Student: The target is the osmotically inducible protein OsmC from Streptomyces: MTNTTLPAVPPAPLPLPPGRVEVNYFGRQAFRVTMRGHTLVTDQPLEAGGDDLGPTPVELFVVSLATCVAHYAARFLERHQLDAERLGVTAEFTMADDRPARVGSVRLHVTAPPELSEARREALRAVIDHCTVHNTLRHTPQVVVEFG

The starting binder is this minibinder: MISEKDRKIVEEARRRVLENRNSGNALDYLDEYLEKIEDSSLHQRIADLVDDEFIEISGKDKSSAPAVIRVLDKILEENQ

Here is the predicted structure of the unmutated complex.
């Protein structure tokens, strides 16, 4: 697990992570992604010189948050024996207007059954506030880049 | 009072959440076992306690696993 370019940190090998994602060149600005036997393609829109074959990396970042919110919202509804078929999540995002280039804001709208009481709506908000992807934004992971 | 079967389900859920408290999916483990609970009033009680615990930690830098453990401990305490 260690290589000769590691920084001056404790030498103990890190445990293998449970998740693995492979990204391979697919042509022009597109990439083929595989994880746990699933595949998807990323690209850029036509106006950015891509072939529009799939979502951008930035769009996937927002998708990861929106789907994590949807997961916990659906589980909340099921826990209260409410129908999740009408559950919806939309996300609007903007880029920051300063450096460095990054997502500056994400606004999520959760469509939940209208019969939720105000108390249950408050609980729903609290549950989705602790979804795993949102936790990751609050407790940012260490990113290490190594070259082969 | 809860049945012996449902008590064992709650105990197993507690064990599973503790074993995986650093994986970040405490509600996923709880929900898996909640589907097995036969007593509908127990099911609803657990769901309501989850609501209370998550409202309490809302907007705070708190982990979900301790919150779920407190729910399950309260259930076990209430039912001996």
């Amino acid at each position: 697990m260690t290589n000769t370019t590691l920084p001056a940190v404790p030498p103990a090998p890190l445990p293998l992570p449970p998740g693995r994602v492979e990204v391979n060149y697919f042509g022009r600005q597109a990439f083929r992604v595989t994880m746990r036997g699933h595949t998807l393609v990323t690209d850029q829109p036509l106006e950015a010189g891509g072939d529009d074959l799939g979502p951008t990396p930035v769009e996937l970042f927002v998708v990861s948050l929106a789907t994590c919110v949807a997961h916990y919202a659906a589980r909340f509804l099921e826990r209260h024996q409410l129908d999740a078929e009408r559950l919806g999540v939309t996300a609007e995002f903007t880029m920051a207007d300063d450096r460095p280039a990054r997502v500056g804001s994400v606004r999520l709208h959760v469509t939940a059954p209208p019969e939720l009481s105000e108390a249950r709506r408050e609980a729903l908000r609290a549950v989705i506030d602790h979804c795993t992807v949102h936790n990751t934004l609050r407790h940012t992971p260490q990113v290490v880049v190594e070259f082969g | 009072m809860i049945s012996e079967k449902d008590r064992k389900i709650v105990e197993e859920a507690r064990r599973r959440v503790l074993e995986n408290r650093n994986s970040g999916n405490a509600l996923d483990y709880l929900d898996e076992y909640l589907e097995k609970i036969e007593d509908s009033s127990l099911h609803q009680r657990i769901a309501d306690l989850v609501d209370d615990e998550f409202i309490e930690i809302s907007g705070k830098d708190k982990s979900s696993a301790p919150a779920v453990i407190r729910v399950l401990d309260k259930i076990l305490e209430e039912n001996q």

Tutor: Every structure and change in binding we discuss is a computed prediction, not a measurement.

Student: The binder's D48, in helix 3, only grazes the target's H80 and R120, and its V68, in helix 4, has no steady contact. Could D to N at position 48 with V to I at position 68 weaken binding?

Tutor: Unlikely; predicted binding stays similar. N48 grazes the same residues and I68 stays clear, so probably little is at stake. The starting design remains the parent, our best so far.

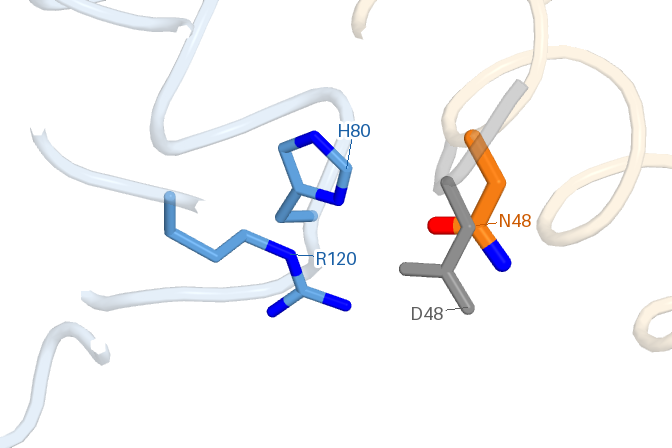
D to N at position 48 near the target's H80 and R120, with the old side chain gray, the new one orange and target residues blue. In every panel, a dashed line is a polar contact in that particular model; the text counts only contacts that most of the models share.

Student: In helix 2, D31 rests against the target's R75 and forms a salt bridge with R79. Would D to N at position 31 be an upgrade?

Tutor: Yes, a predicted upgrade. N31 hydrogen-bonds to the target's E78, R79 and R75 backbone. An amide can donate as well as accept hydrogen bonds, and carries no charge to repel E78, which likely outweighs the lost salt bridge. This mutant becomes the parent.

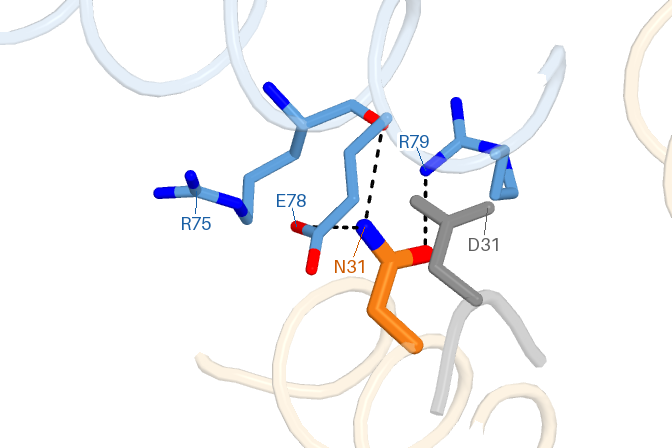
D to N at position 31, with the target's R75, E78 and R79.

Student: In helix 3, F54 lies against the target's A126, V127 and H130, and I55 against E122 and A123. Imagine F to W at position 54 with I to K at position 55. How would affinity compare?

Tutor: Predicted affinity is far lower, and the mutant has no reliable docked position. A larger ring or a new charge may disrupt this largely nonpolar patch, but we can't separate the two.

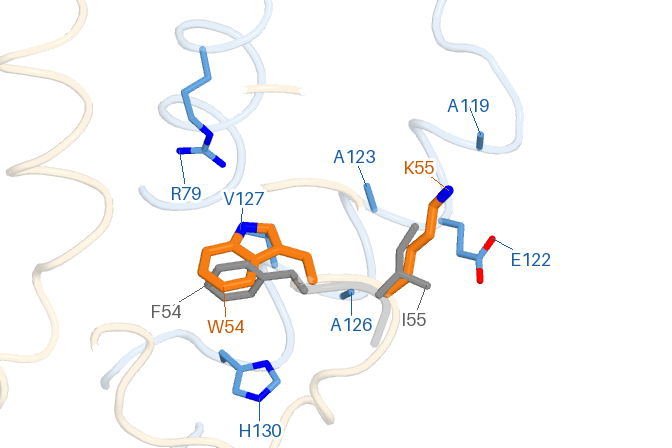
F to W at position 54 and I to K at position 55, overlaid on the parent's pose, with target residues including E122, A123, A126, V127 and H130.

Student: The binder's loop residue S23 touches the target's L16. If I order S to W at position 23, should it bind better or worse?

Tutor: Worse; predicted binding drops. W23 still touches L16, so the contacts don't explain the loss.

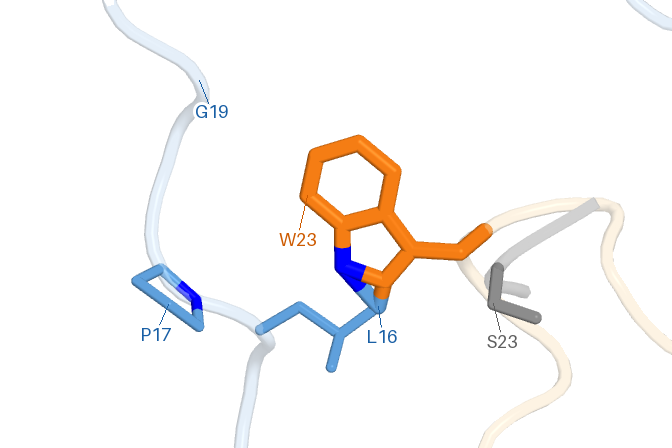
S to W at position 23, with the target's L16, P17 and G19.

Student: N31 hydrogen-bonds to the target's R75, E78 and R79, and A47, in helix 3, also meets R79. Could N to Y at position 31 with A to L at position 47 weaken the interaction?

Tutor: Yes, it is predicted to weaken greatly, and no trustworthy complex emerges. Both side chains grow, so either might crowd R79, and tyrosine probably cannot reproduce the amide's bonds.

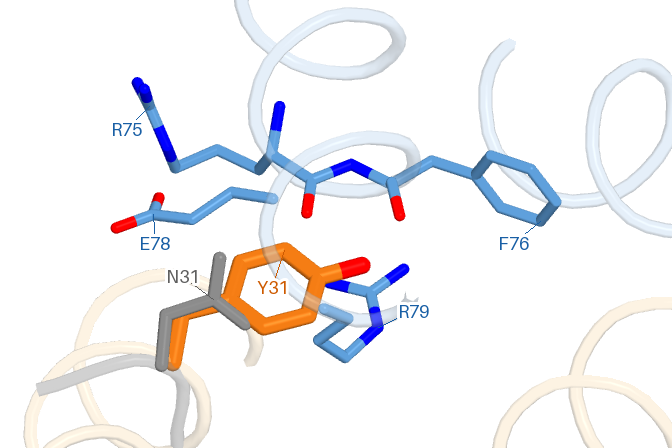
N to Y at position 31, overlaid on the parent's pose, with the target's R75, F76, E78 and R79.

Student: L27, in helix 2, leans on the target's Y72, while Q44, in helix 3, skims H80 and R120. Suppose we swap in L to H at position 27 and Q to N at position 44. An upgrade?

Tutor: Yes, the predictions favor it. H27 keeps Y72, reaches the target's R75 and V127, and hydrogen-bonds to R79, while N44 just brushes Q81. The binder's D28 also gains a salt bridge with R75. A polar ring plausibly suits this mixed surface, though neither edit is isolated. Both enter the parent.

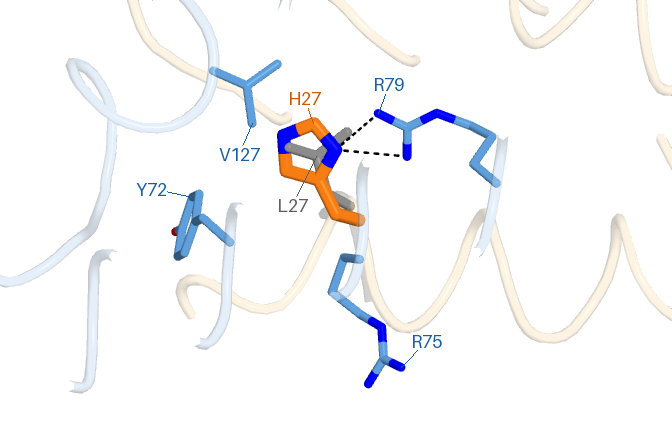
L to H at position 27, with the target's Y72, R75, R79 and V127.

Student: Neither P66 nor V68, in helix 4, steadily touches the target. How would affinity compare after P to E at position 66 and V to I at position 68?

Tutor: Predicted affinity is higher, so both are carried forward. Neither new residue contacts the target, though the binder's N31 now nestles against R79. Replacing proline might steady the helix, but the contacts offer no clear explanation.

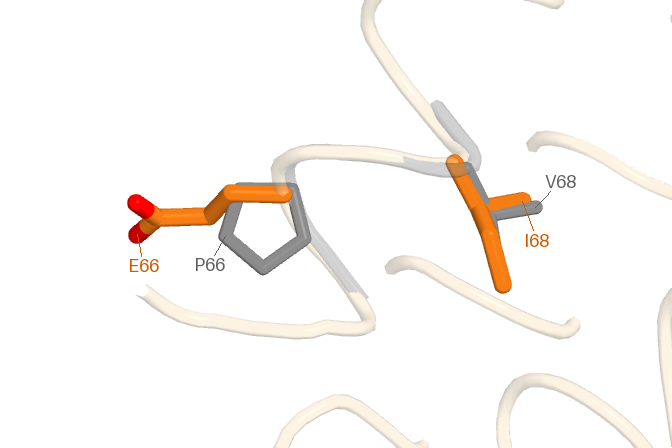
P to E at position 66 and V to I at position 68, with no target residue close enough to draw.

Student: N20, in helix 1, hardly reaches the target's L14. Is N to W at position 20 better or worse?

Tutor: Neither; predicted binding is about the same. W20 settles against the target's L16, but that loop contact apparently adds little. The parent stays.

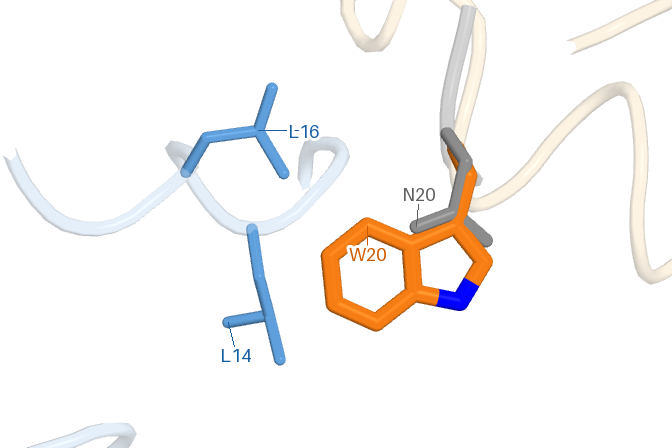
N to W at position 20, with the target's L14 and L16.

Student: N31 still has its hydrogen bonds, and I57, in helix 3, contacts the target's H130. Could N to Q at position 31 with I to N at position 57 weaken binding?

Tutor: Yes, it is expected to. Q31 bonds to the target's R79 backbone but no longer to R75 or E78, and N57 lets go of H130. The longer amide may fit poorly, the lost nonpolar contact may matter, or both.

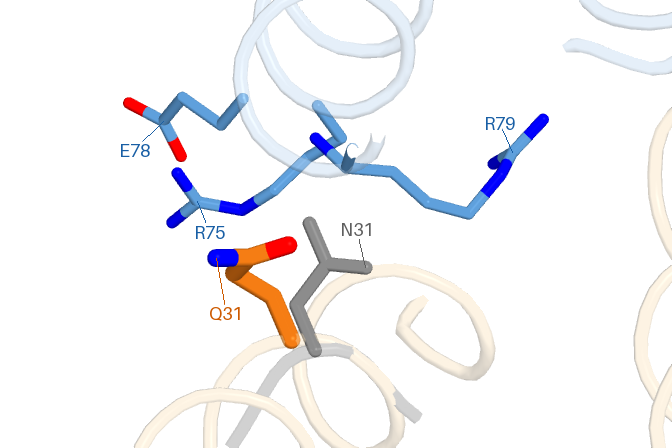
N to Q at position 31, with the target's R75, E78 and R79.

Student: The loop residue G24 hydrogen-bonds through its backbone to the target's Y72, and L34, in helix 2, sits against R79. Would G to Y at position 24 with L to F at position 34 be an upgrade?

Tutor: No, a large predicted downgrade. F34 keeps R79, but Y24 trades the Y72 bond for contact with the target's T132, and helix 1 loses its hold on the target's P11 and L14. Replacing the flexible glycine may reshape the loop, though F34 could share the blame.

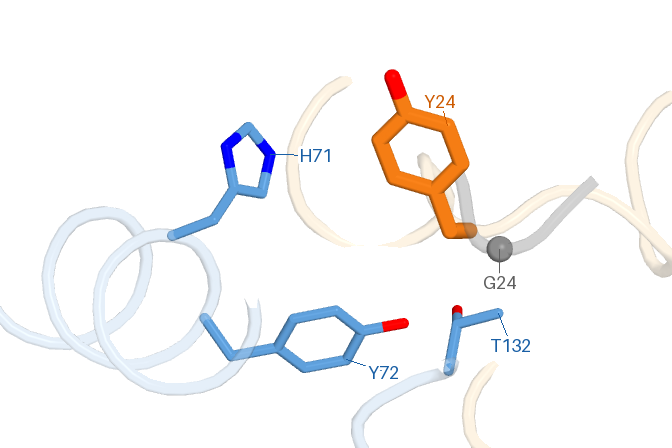
G to Y at position 24, with the target's H71, Y72 and T132.

Student: N20 skims the target's L14, and the loop residue N22 skims P13 and L16. Imagine N to F at position 20 with N to A at position 22. How does affinity compare?

Tutor: Predicted affinity is roughly unchanged, so we keep the parent. F20 brushes the target's L16 and A22 rests on P13. Extra nonpolar contact again seems to buy little here.

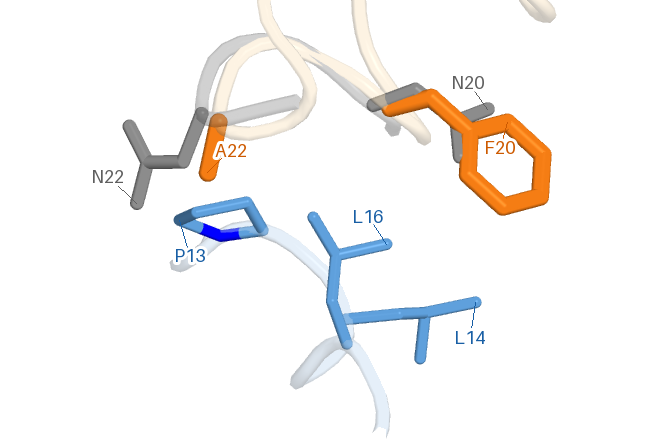
N to A at position 22 and N to F at position 20, with the target's P13, L14 and L16.

Student: The loop residue R21 bonds to the target's P11 backbone and touches P13, while N31 bonds to R75, E78 and R79. Is R to P at position 21 with N to D at position 31 better or worse?

Tutor: Far worse, by prediction. P21 loses its contacts, helix 1 releases the target's P11 and L14, and D31 has only its salt bridge with R79. Aspartate already fared worse than asparagine here, and proline may add damage by distorting the loop.

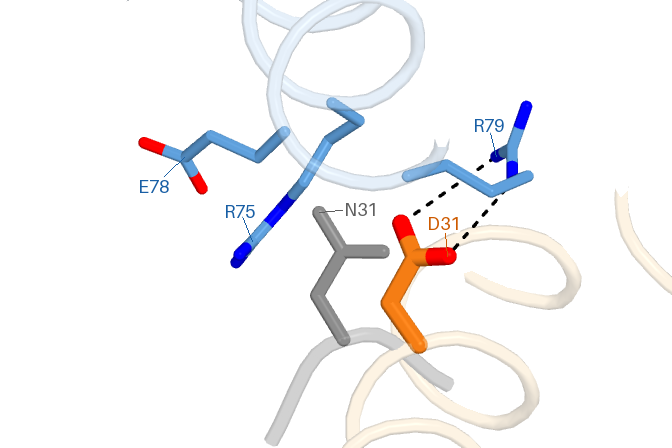
N to D at position 31, with the target's R75, E78 and R79.

Student: S23 now only grazes the target's L16, while D28, in helix 2, hydrogen-bonds to H71 and pairs with R75. Could S to R at position 23 with D to T at position 28 weaken binding?

Tutor: Yes, predicted binding weakens. R23 lies against L16, but T28 scarcely reaches H71 or R75. Losing the acid is a plausible cause, although a large residue at 23 also hurt on its own.

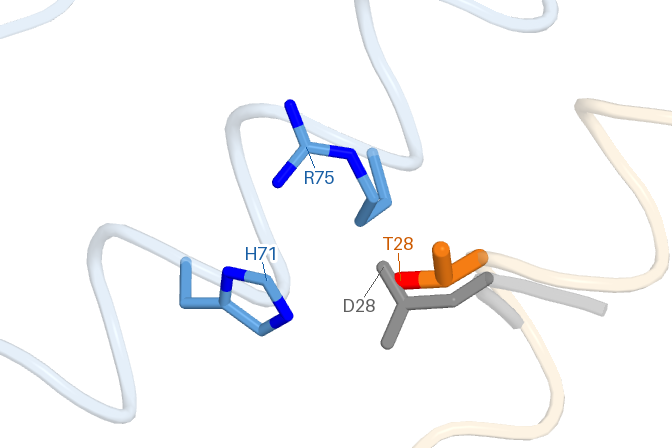
D to T at position 28, with the target's H71 and R75.

Student: I55 covers the target's E122 and A123, and the loop residue D61 touches and hydrogen-bonds to H139. Suppose we swap in I to E at position 55 and D to N at position 61. An upgrade?

Tutor: No, a steep predicted downgrade. E55 retains only A123, and N61 keeps its hydrogen bond but sits less snugly. Repulsion from the target's E122 may contribute, yet the mutant with lysine at 55 also suffered, suggesting that nonpolar character matters. Neither mutant isolates that position.

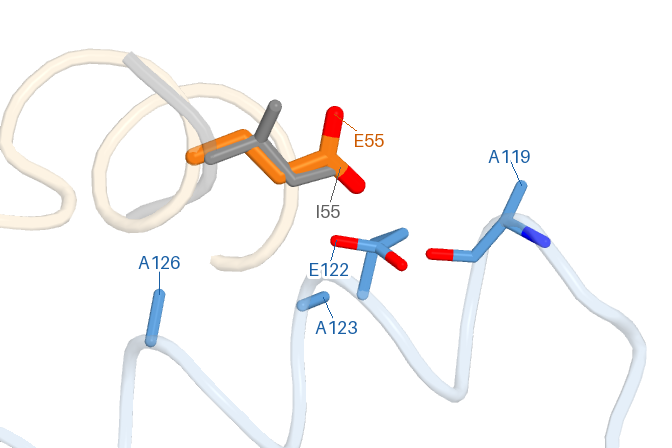
I to E at position 55, with the target's A119, E122, A123 and A126.

Student: The loop residue K62 makes only glancing contact with the target's H130. How would affinity compare with just K to T at position 62?

Tutor: Predicted affinity is comparable. T62 is just as marginal, so the lysine's charge seems dispensable. The parent is unchanged.

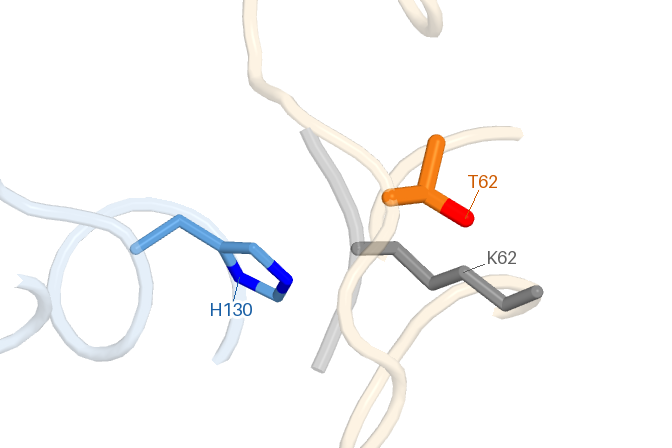
K to T at position 62, with the target's H130.

Student: In this parent, D48 forms a salt bridge with the target's R120, and K62 grazes H130. Is D to G at position 48 with K to A at position 62 better or worse?

Tutor: Neither; binding is expected to stay about the same. A62 still grazes H130, and G48 gives up the salt bridge, which probably contributes little. The parent stands.

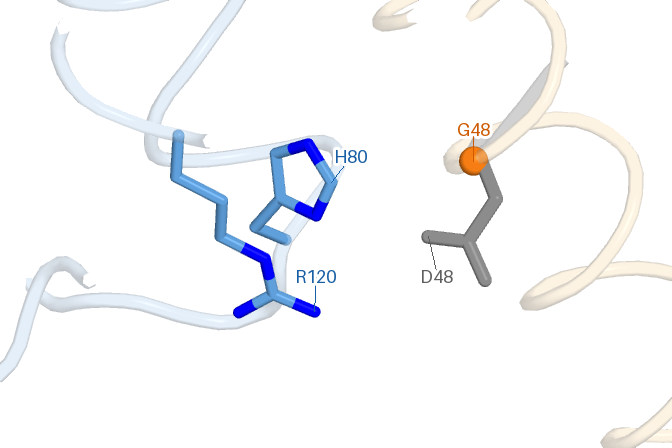
D to G at position 48, with the target's H80 and R120.

Student: Which design is best overall?

Tutor: The current parent, predicted to bind far better than the start. It carries L to H at position 27, D to N at position 31, Q to N at position 44, P to E at position 66 and V to I at position 68: MISEKDRKIVEEARRRVLENRNSGNAHDYLNEYLEKIEDSSLHNRIADLVDDEFIEISGKDKSSAEAIIRVLDKILEENQ

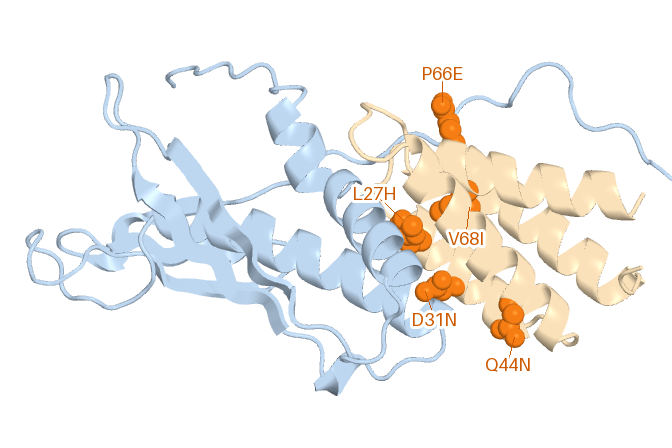
The final complex, with the target pale blue, the binder pale orange and side chains that differ from the start as orange spheres.

Student: What does this target want from a binder?

Tutor: The predictions favor a polar network around the target's H71, R75, E78 and R79. The clearest preference is for a short, neutral amide at binder position 31. Mutants with paired edits also point to histidine at 27, an acid at 28, glycine at 24, and modest nonpolar residues at 34 and 47 beside R79.

On the target's stretch from E122 to H130, they favor keeping the binder's nonpolar F54, I55 and I57. Keep R21 and D61 too, which reach the target's P11 and H139. Positions 20, 22, 48 and 62 appear tolerant.

Avoid tryptophan at 23 and, more tentatively, proline at 21, charge at 55, and added bulk at 24, 31, 47 or 54.